# Designing a nanobody against Si:dkey-191c17.2

The target was Si:dkey-191c17.2 from Cypriniformes, possibly one domain of it: MAETMRVPVKTEYRLGEQTEQRLREMGARCVMETSDVEYYYDTSSFQLASTQTWLFQHNGQWGLMLAEEQETNHPQSDDNQMSKSTTSSPEERSETSAPKEMSKTSSDTSLRYTELRDTSTIMSHLSKCLQLPLTLNEMQNMTMKSFLNMAQIQMFDSWTRTSTMRYSLPGGFSLVVERNYRIPTETPSAFLMMNAEVLSISSELEKMDRLRKSLSLYTKANSDE

The starting nanobody, numbered sequentially along its chain like the target, was: QVQLQESGGGLVQAGGSLRLSCAASGITLRSNLMAWYRQTPGKQRERIAIISSNGRTSYVDSVKGRFTISRDDAKNTMYLQMNSLIPEDTAVYYCNLFQPLRGRPEPFWGRGTQVTVSS

Predicted starting complex, target first:
């Protein structure tokens, strides 16, 4: 006696220009939305940004990005109120001898960044950068939340990297749309999914193809048109 | 391709006002940290005002109360209103934009606009 079995079917398509309109016309609702967001933190005077230092939180994890080319090991200079000498365009000052540098890197946008991910290491670096009166022992006994409150560091911005939206559709189907905001010219991916009955799999796949067409979704092969 | 273009500079008498504009193309300002810098000959570039996408601002002491940074996301433009100008404000003014990228902001610079304050 064969049991009725269902198998997941997931087919990748490209989002069409009319797909959102078609979803509204059939009364589909977004039942889940998740976002991949980075949250950025600094003092009220933006002391970290002034030294090309970026504190962020992503998926509950802390990170600190540091610009590698900086020559400063001192947080303040006499003529510098909030800026560091390494953050500006480097090659504008003098025109003294440099015979071969024009052949190498005429588009010098390749700054090197070091990323610190360990919370204790992040606190230690930030304590030095902000000249906080903390010992290593004190920092090892602090949470990041306590450290940020003491240093008067707060979130000042956020940025969505990607988003995922799931729609519930008639007939037991669902549609998942994935957008990558880092590449705004990229056409979003759309995944049409169902749990298909094995014994009627051809009929279920036909329903999926009709739904795909009614939503104006395109296959990767058809997107070459 | 991100491009920033400053405008609104010029010659003005001490005590006067100017409004600088920074128009962006190739990127939407909405999710970016933006700043105004200035540079006098022989000195390093100084950040004088900064604005986050949620509207938080910070100014250096020498311009507080006289300069106001703002943004108009609908026009994709940042502004610097400069009031009560003094000769020490004479400099080339640059707009600057940081684009967030996994904690690796990519700075973009404009070409600068000259402001000259005569006594």
């Amino acid at each position: 006696m064969a049991e009725t079995m269902r198998v997941p079917v997931k087919t990748e398509y490209r989002l069409g220009e009319q797909t959102e309109q078609r979803l509204r016309e059939m009364g589909a609702r977004c039942v889940m939305e998740t976002s991949d967001v980075e949250y950025y933190y600094d003092t009220s005077s933006f002391q970290l940004a002034s030294t090309q230092t970026w504190l962020f939180q992503h998926n509950g994890q802390w990170g600190l990005m540091l610009a590698e080319e900086q020559e400063t090991n001192h947080p303040q200079s006499d003529d510098n109120q909030m800026s560091k000498s390494t953050t500006s365009s480097p090659e504008e000052r003098s025109e003294t001898s440099a015979p071969k540098e024009m052949s190498k890197t005429s588009s010098d946008t390749s700054l090197r960044y070091t990323e610190l991910r360990d919370t204790s290491t992040i606190m230690s670096h930030l304590s030095k950068c902000l000249q906080l009166p903390l010992t290593l022992n004190e920092m090892q006994n602090m949470t990041m939340k306590s450290f940020l409150n003491m240093a008067q560091i707060q979130m000042f911005d956020s940025w969505t990297r990607t988003s995922t939206m799931r729609y519930s559709l008639p007939g037991g189907f669902s549609l998942v749309v994935e957008r990558n905001y880092r590449i705004p010219t990229e056409t979003p991916s759309a995944f049409l999914m169902m749990n298909a009955e094995v014994l009627s799999i051809s009929s279920e796949l036909e329903k999926m193809d009709r739904l795909r067409k009614s939503l104006s979704l395109y296959t990767k092969a058809n997107s070459d048109e | 391709q991100v491009q920033l273009q400053e405008s609104g500079g010029g010659l003005v008498q001490a005590g006067g006002s100017l409004r600088l504009s920074c128009a962006a193309s190739g990127i939407t300002l909405r999710s970016n940290l933006m700043a105004w810098y200035r540079q006098t000959p022989g000195k390093q570039r100084e950040r004088i005002a900064i604005i986050s996408s949620n509207g938080r601002t910070s100014y250096v002491d020498s311009v507080k109360g006289r300069f106001t940074i703002s943004r108009d996301d609908a026009k994709n433009t940042m502004y610097l209103q400069m009031n009560s100008l003094i000769p020490e404000d004479t400099a080339v003014y640059y707009c600057n934009l940081f684009q967030p990228l996994r904690g690796r902001p990519e700075p973009f610079w404009g070409r600068g606009t000259q402001v000259t304050v005569s006594s």

All the structures and binding effects here came from computation, not measurement.

## CDR2 and its neighbors in CDR3

The first step, S58->F + F98->Y, came out behind in the prediction. In the starting nanobody, S58 in CDR2 lay against target S45 and F46, and F98 in CDR3 against target W54. The variant could not be placed reliably, so crowding by the larger side chains was only a guess.

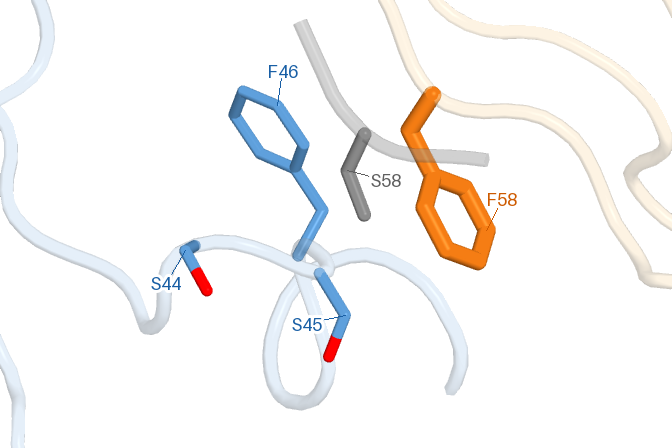
S58->F is shown beside target S44, S45 and F46, with the old side chain gray, the new one orange and the target's residues blue. Dashes in these pictures mark polar contacts in a single prediction; the text goes by what most predictions agree on, which may be fewer bonds.

Next, N54->H + S58->M in CDR2 underperformed in silico. Binder N54 had hydrogen-bonded to the backbone of target F156, a bond that histidine may not have reproduced, and position 58 had again grown. No dependable pose emerged to separate these explanations.

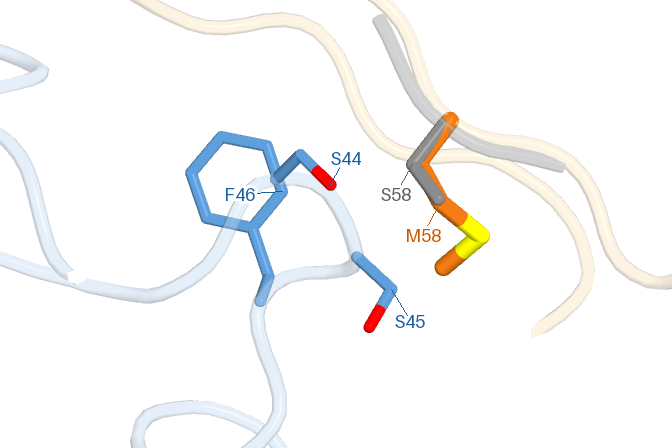
S58->M is overlaid on the earlier pose, near target S44, S45 and F46.

R56->G + G103->F was predicted to impair binding. R56 in CDR2 had bonded to the backbone of target T43 and leaned on Q154 and F156, while the backbone of G103 in CDR3 bonded to target E38 and Y40. The variant's placement was uncertain, but it plausibly lost a useful side chain and crowded a close approach. The starting design remained the incumbent.

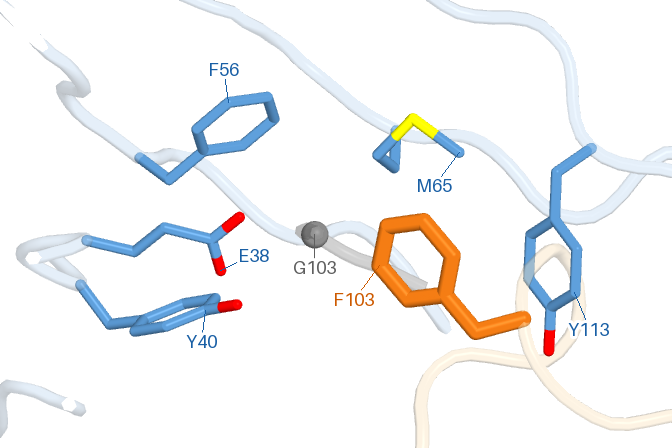
G103->F is set on the earlier pose among target E38, Y40, F56, M65 and Y113.

## CDR3 and the target's aromatic strands

L101->Y + R102->S, both in CDR3, outperformed the start in silico and became the incumbent. Binder L101 had touched target R182, whereas the tyrosine lay against W159. Binder R102 had sat close to target R161, two positive charges together. Serine kept the backbone hydrogen bond to target E38 and added side-chain bonds to E38 and R161. Either charge relief or aromatic packing could have supplied the gain.

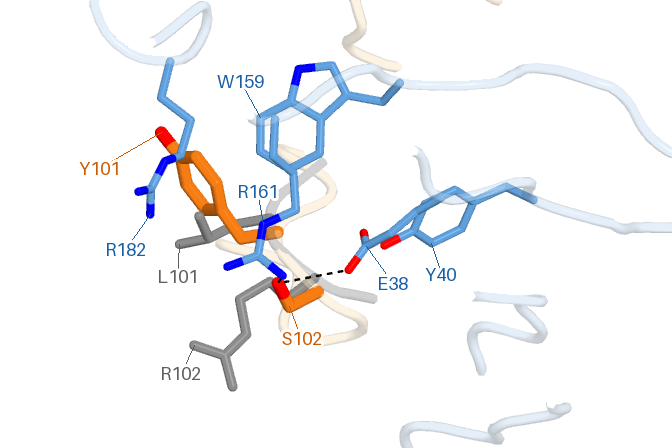
L101->Y + R102->S appears with target E38, Y40, W159, R161 and R182.

With S31->F + P105->A, in CDR1 and CDR3, the nanobody was predicted to bind worse. The pose moved, yet binder position 31 still met target W159, and position 105 kept its backbone bond to target Y113. These contacts did not explain the loss.

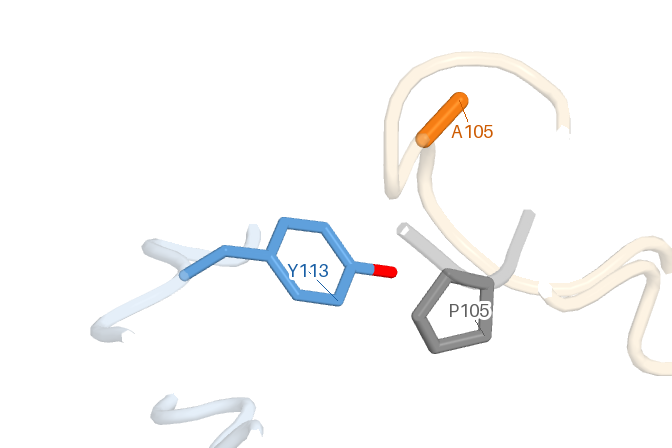
P105->A is shown by target Y113, with the old binder laid onto the new pose.

The CDR3 pair P100->L + E106->D came out ahead in the prediction and was carried forward. Where the incumbent's proline had rested only on target Y40, leucine also reached W54 and D157. Its backbone, freed from the proline ring, hydrogen-bonded to target W159. As the pose adjusted, binder L29 met target W159, binder R104 met target M65, and binder G103 gained a backbone bond to target E38. Position 106 only grazed target Y113 before and after, so leucine was the likelier contributor, though it was never tested alone.

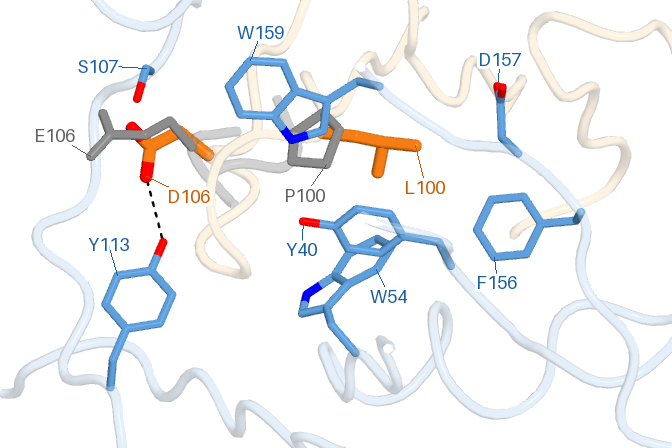
P100->L + E106->D is drawn with target residues including Y40, W54, Y113, D157 and W159.

L100->K + S102->T was predicted to bind far worse. Binder L100 had nestled against target Y40 and W54, where burying a charge was probably costly. Threonine added a branch beside the binder's backbone bond to target E38. Without a trustworthy pose, neither effect could be confirmed.

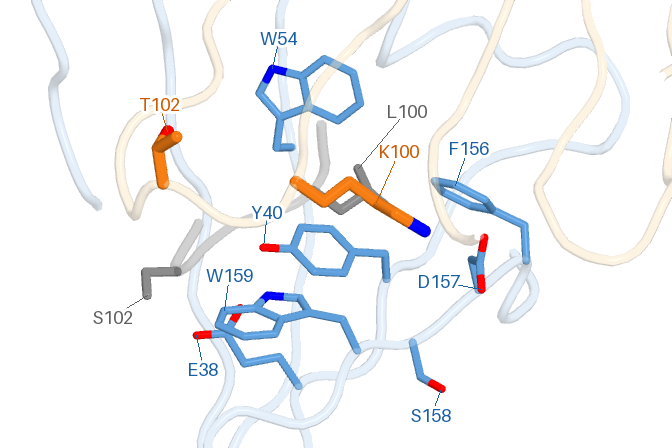
L100->K + S102->T is overlaid on the earlier pose, near target E38, Y40, W54 and W159.

At the same positions, L100->A + S102->K fell far behind in the prediction. Alanine touched target W54 and made a backbone bond to Y40, but lacked leucine's broader packing. Lysine lost the bond to target E38 and merely brushed M65. In the altered pose, CDR2 gained some packing while CDR1 lost contacts with target F46, S158 and W159. Both steps were consistent with a preference for hydrophobic bulk at binder position 100.

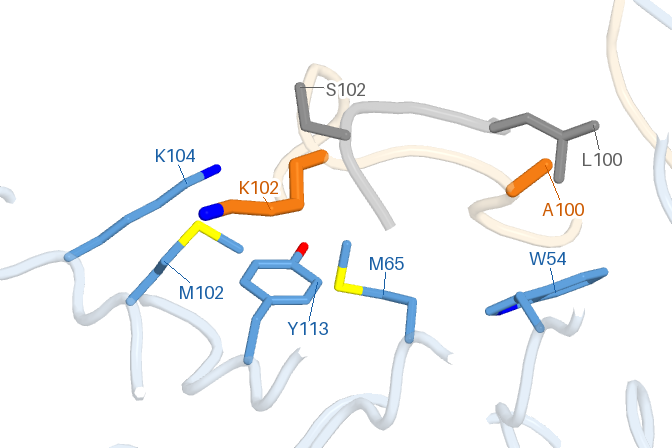
L100->A + S102->K is shown near target W54, M65 and Y113, with the old binder laid onto the new pose.

## The loops along target F156 to W159

Spanning all three CDRs, N32->S + S53->G + S58->A + P105->A was predicted to improve binding and gave the new incumbent. Binder N32 had scarcely reached target D157, and S53 had bonded to it through its side chain. Now both positions bonded to it through their backbones. Binder A58 stayed on target S45, while A105 stayed on target W54 and added a backbone bond to Y113.

Nearby, binder S52 and N54 settled against target F156, with S52 also bonding to its backbone, although L29 left target W159. Smaller side chains may have let the loops approach more closely. No single mutation could take the credit, and P105->A had already appeared in a losing pair.

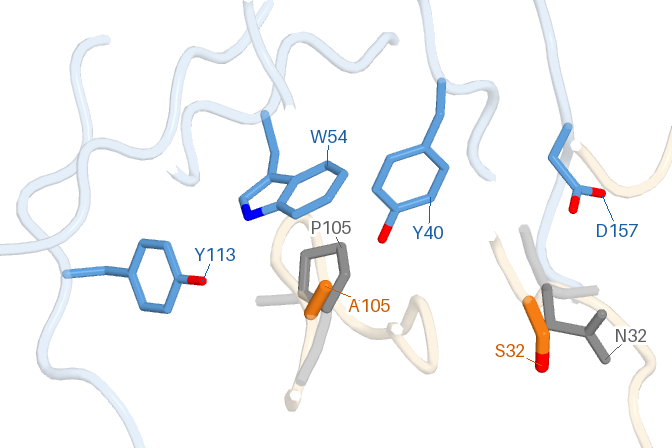
N32->S + P105->A appears with target Y40, W54, Y113 and D157.

S52->Y + P107->G underperformed badly in silico. S52 in CDR2 had fitted against target F46 and F156, probably leaving little room for a ring. P107 in CDR3 hardly contacted target Q52, though glycine could have loosened the loop. The variant had no reliable binding geometry.

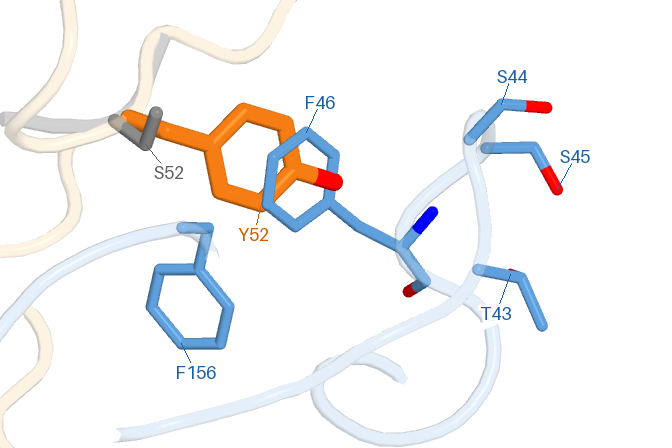
S52->Y is set on the earlier pose beside target T43, S44, S45, F46 and F156.

G53->S + N54->S + Y101->F + S102->R came out behind in the prediction. Binder S53 still bonded to target D157, but S54 lost the bond to target M155 and the packing on F156. Binder F101 and R102 both lay on target W159, without the earlier backbone bonds to Y40 and E38. The pose moved, and binder S52 and R56 also lost bonds, suggesting a weakened network across CDR2 and CDR3.

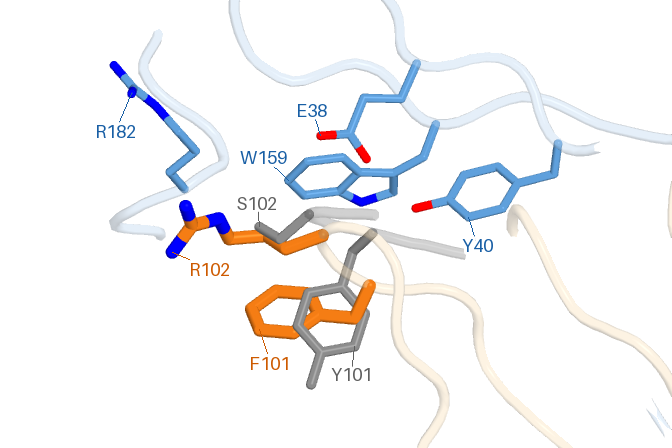
Y101->F + S102->R is drawn with target E38, Y40, W159 and R182.

## The patch around target F46, W54 and F156

S31->G + L33->E + Y101->I + S102->K was predicted to impair binding severely. L33 in CDR1 had sat against target F46, W54 and F156, an unpromising place for a carboxylate. Binder S31 and Y101 had both touched target W159, and S102 had bonded to target E38. With so many changes and no convincing pose, the cause stayed open.

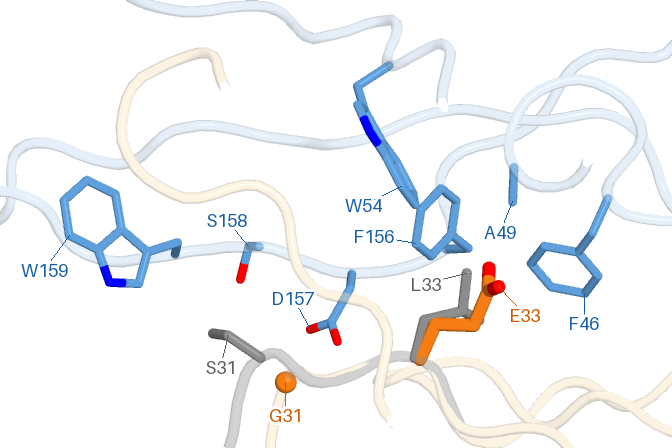
S31->G + L33->E is overlaid on the earlier pose, near target F46, W54, F156 and W159.

Within CDR1, S31->D + L33->K came out far behind in the prediction. Aspartate could not donate the hydrogen bond that binder S31 had given to the backbone of target S158. Placement was again uncertain, but both charges at position 33 had now accompanied large losses, suggesting that the aromatic patch preferred a nonpolar partner.

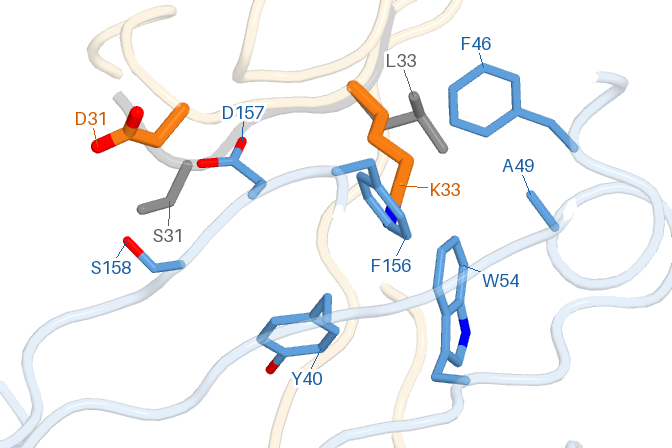
S31->D + L33->K is set on the earlier pose among target F46, W54, F156 and S158.

The variant L33->I + S102->M + G103->Y + P107->N was predicted to bind much worse. Isoleucine kept target W54 and F156 but lost F46. Methionine retained the backbone bond to target E38 and touched R182, while position 107 remained peripheral. Tyrosine reached target F56 and H58 but gave up glycine's backbone bonds to E38 and Y40. The pose changed, and binder S31, S52 and N54 lost contacts, for which the new ones apparently did not compensate.

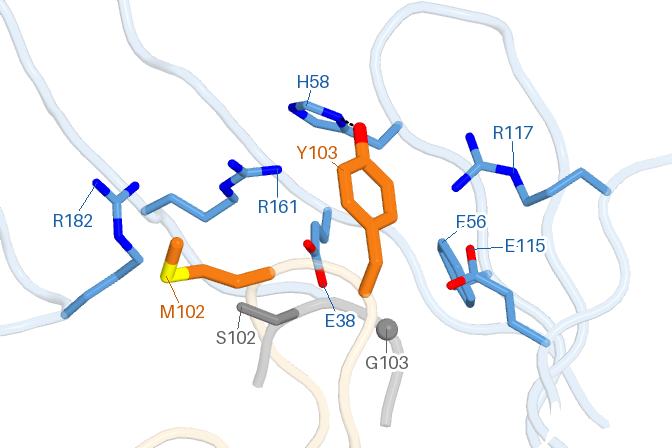
S102->M + G103->Y appears with target residues including E38, F56, H58 and R182.

R30->N + I50->F + S52->L + T57->D, in CDR1 and CDR2, underperformed heavily in silico. Binder R30 and T57 had made little or no contact, whereas I50 and S52 both lay against target F46. Enlarging those two may have overfilled the space, although no credible pose was available to show it.

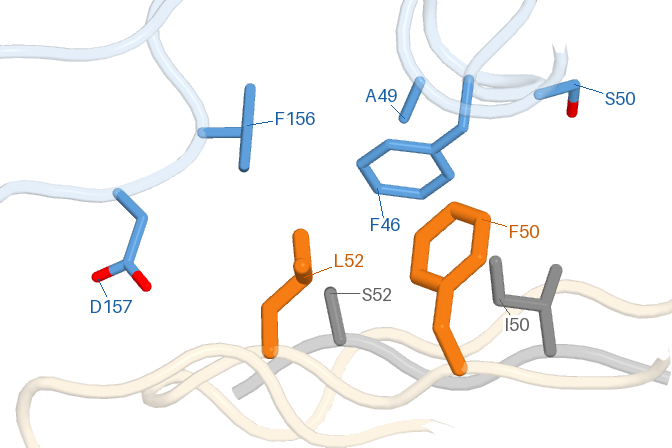
I50->F + S52->L is overlaid on the earlier pose, near target F46, A49, S50, F156 and D157.

S32->D + I50->V was predicted to bind worse. Binder position 32 lost its backbone bond to target D157, perhaps because the two aspartates repelled each other, while valine still touched target F46. The nanobody repositioned, gaining contacts with target F46, Y113 and M102, but its L33, S52 and N54 each lost an interaction with target F156.

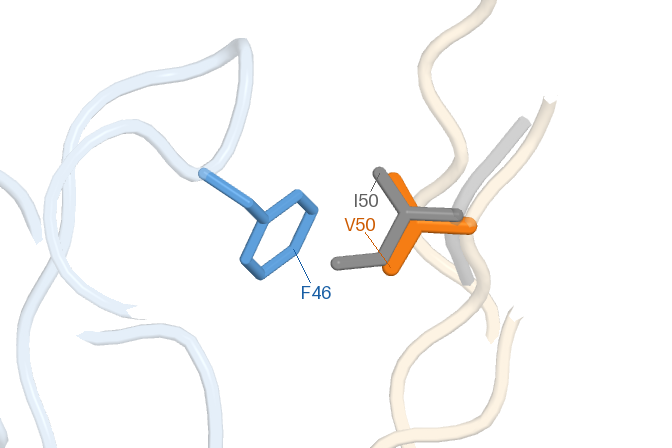
I50->V is shown against target F46.

## The whole interface

The best design came from the ninth step and was predicted to bind far better than the start, with a confidently modelled interface. It carried N32->S + S53->G + S58->A + P100->L + L101->Y + R102->S + P105->A + E106->D.

Its sequence was: QVQLQESGGGLVQAGGSLRLSCAASGITLRSSLMAWYRQTPGKQRERIAIISGNGRTAYVDSVKGRFTISRDDAKNTMYLQMNSLIPEDTAVYYCNLFQLYSGRADPFWGRGTQVTVSS

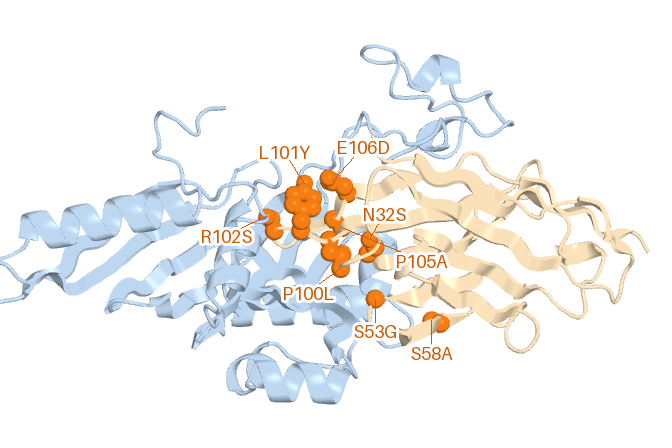
The final complex is shown with the target pale blue, the binder pale orange and the side chains that differ from the start as orange spheres.

Because mutations always came in groups, the preferences at single positions remained inferences. The predictions favored a nonpolar center, with binder L33, I50, F98 and L100 covering target Y40, F46, W54 and F156, and a tyrosine at 101 against target W159. Around it they favored small residues: S31, S32, S52 and G53 along the target strand from F156 to W159, S102 and G103 offering backbone bonds to target E38 and Y40, and alanines at 58 and 105. Binder N54, R56 and the unmutated framework residue R47 supplied polar side chains that bonded to the target's backbone.

The predictions disfavored designs with charge at binder positions 33 or 100, an acid facing target D157, a positive residue at 102 near target R161, or bulk at 52, 58 or 103.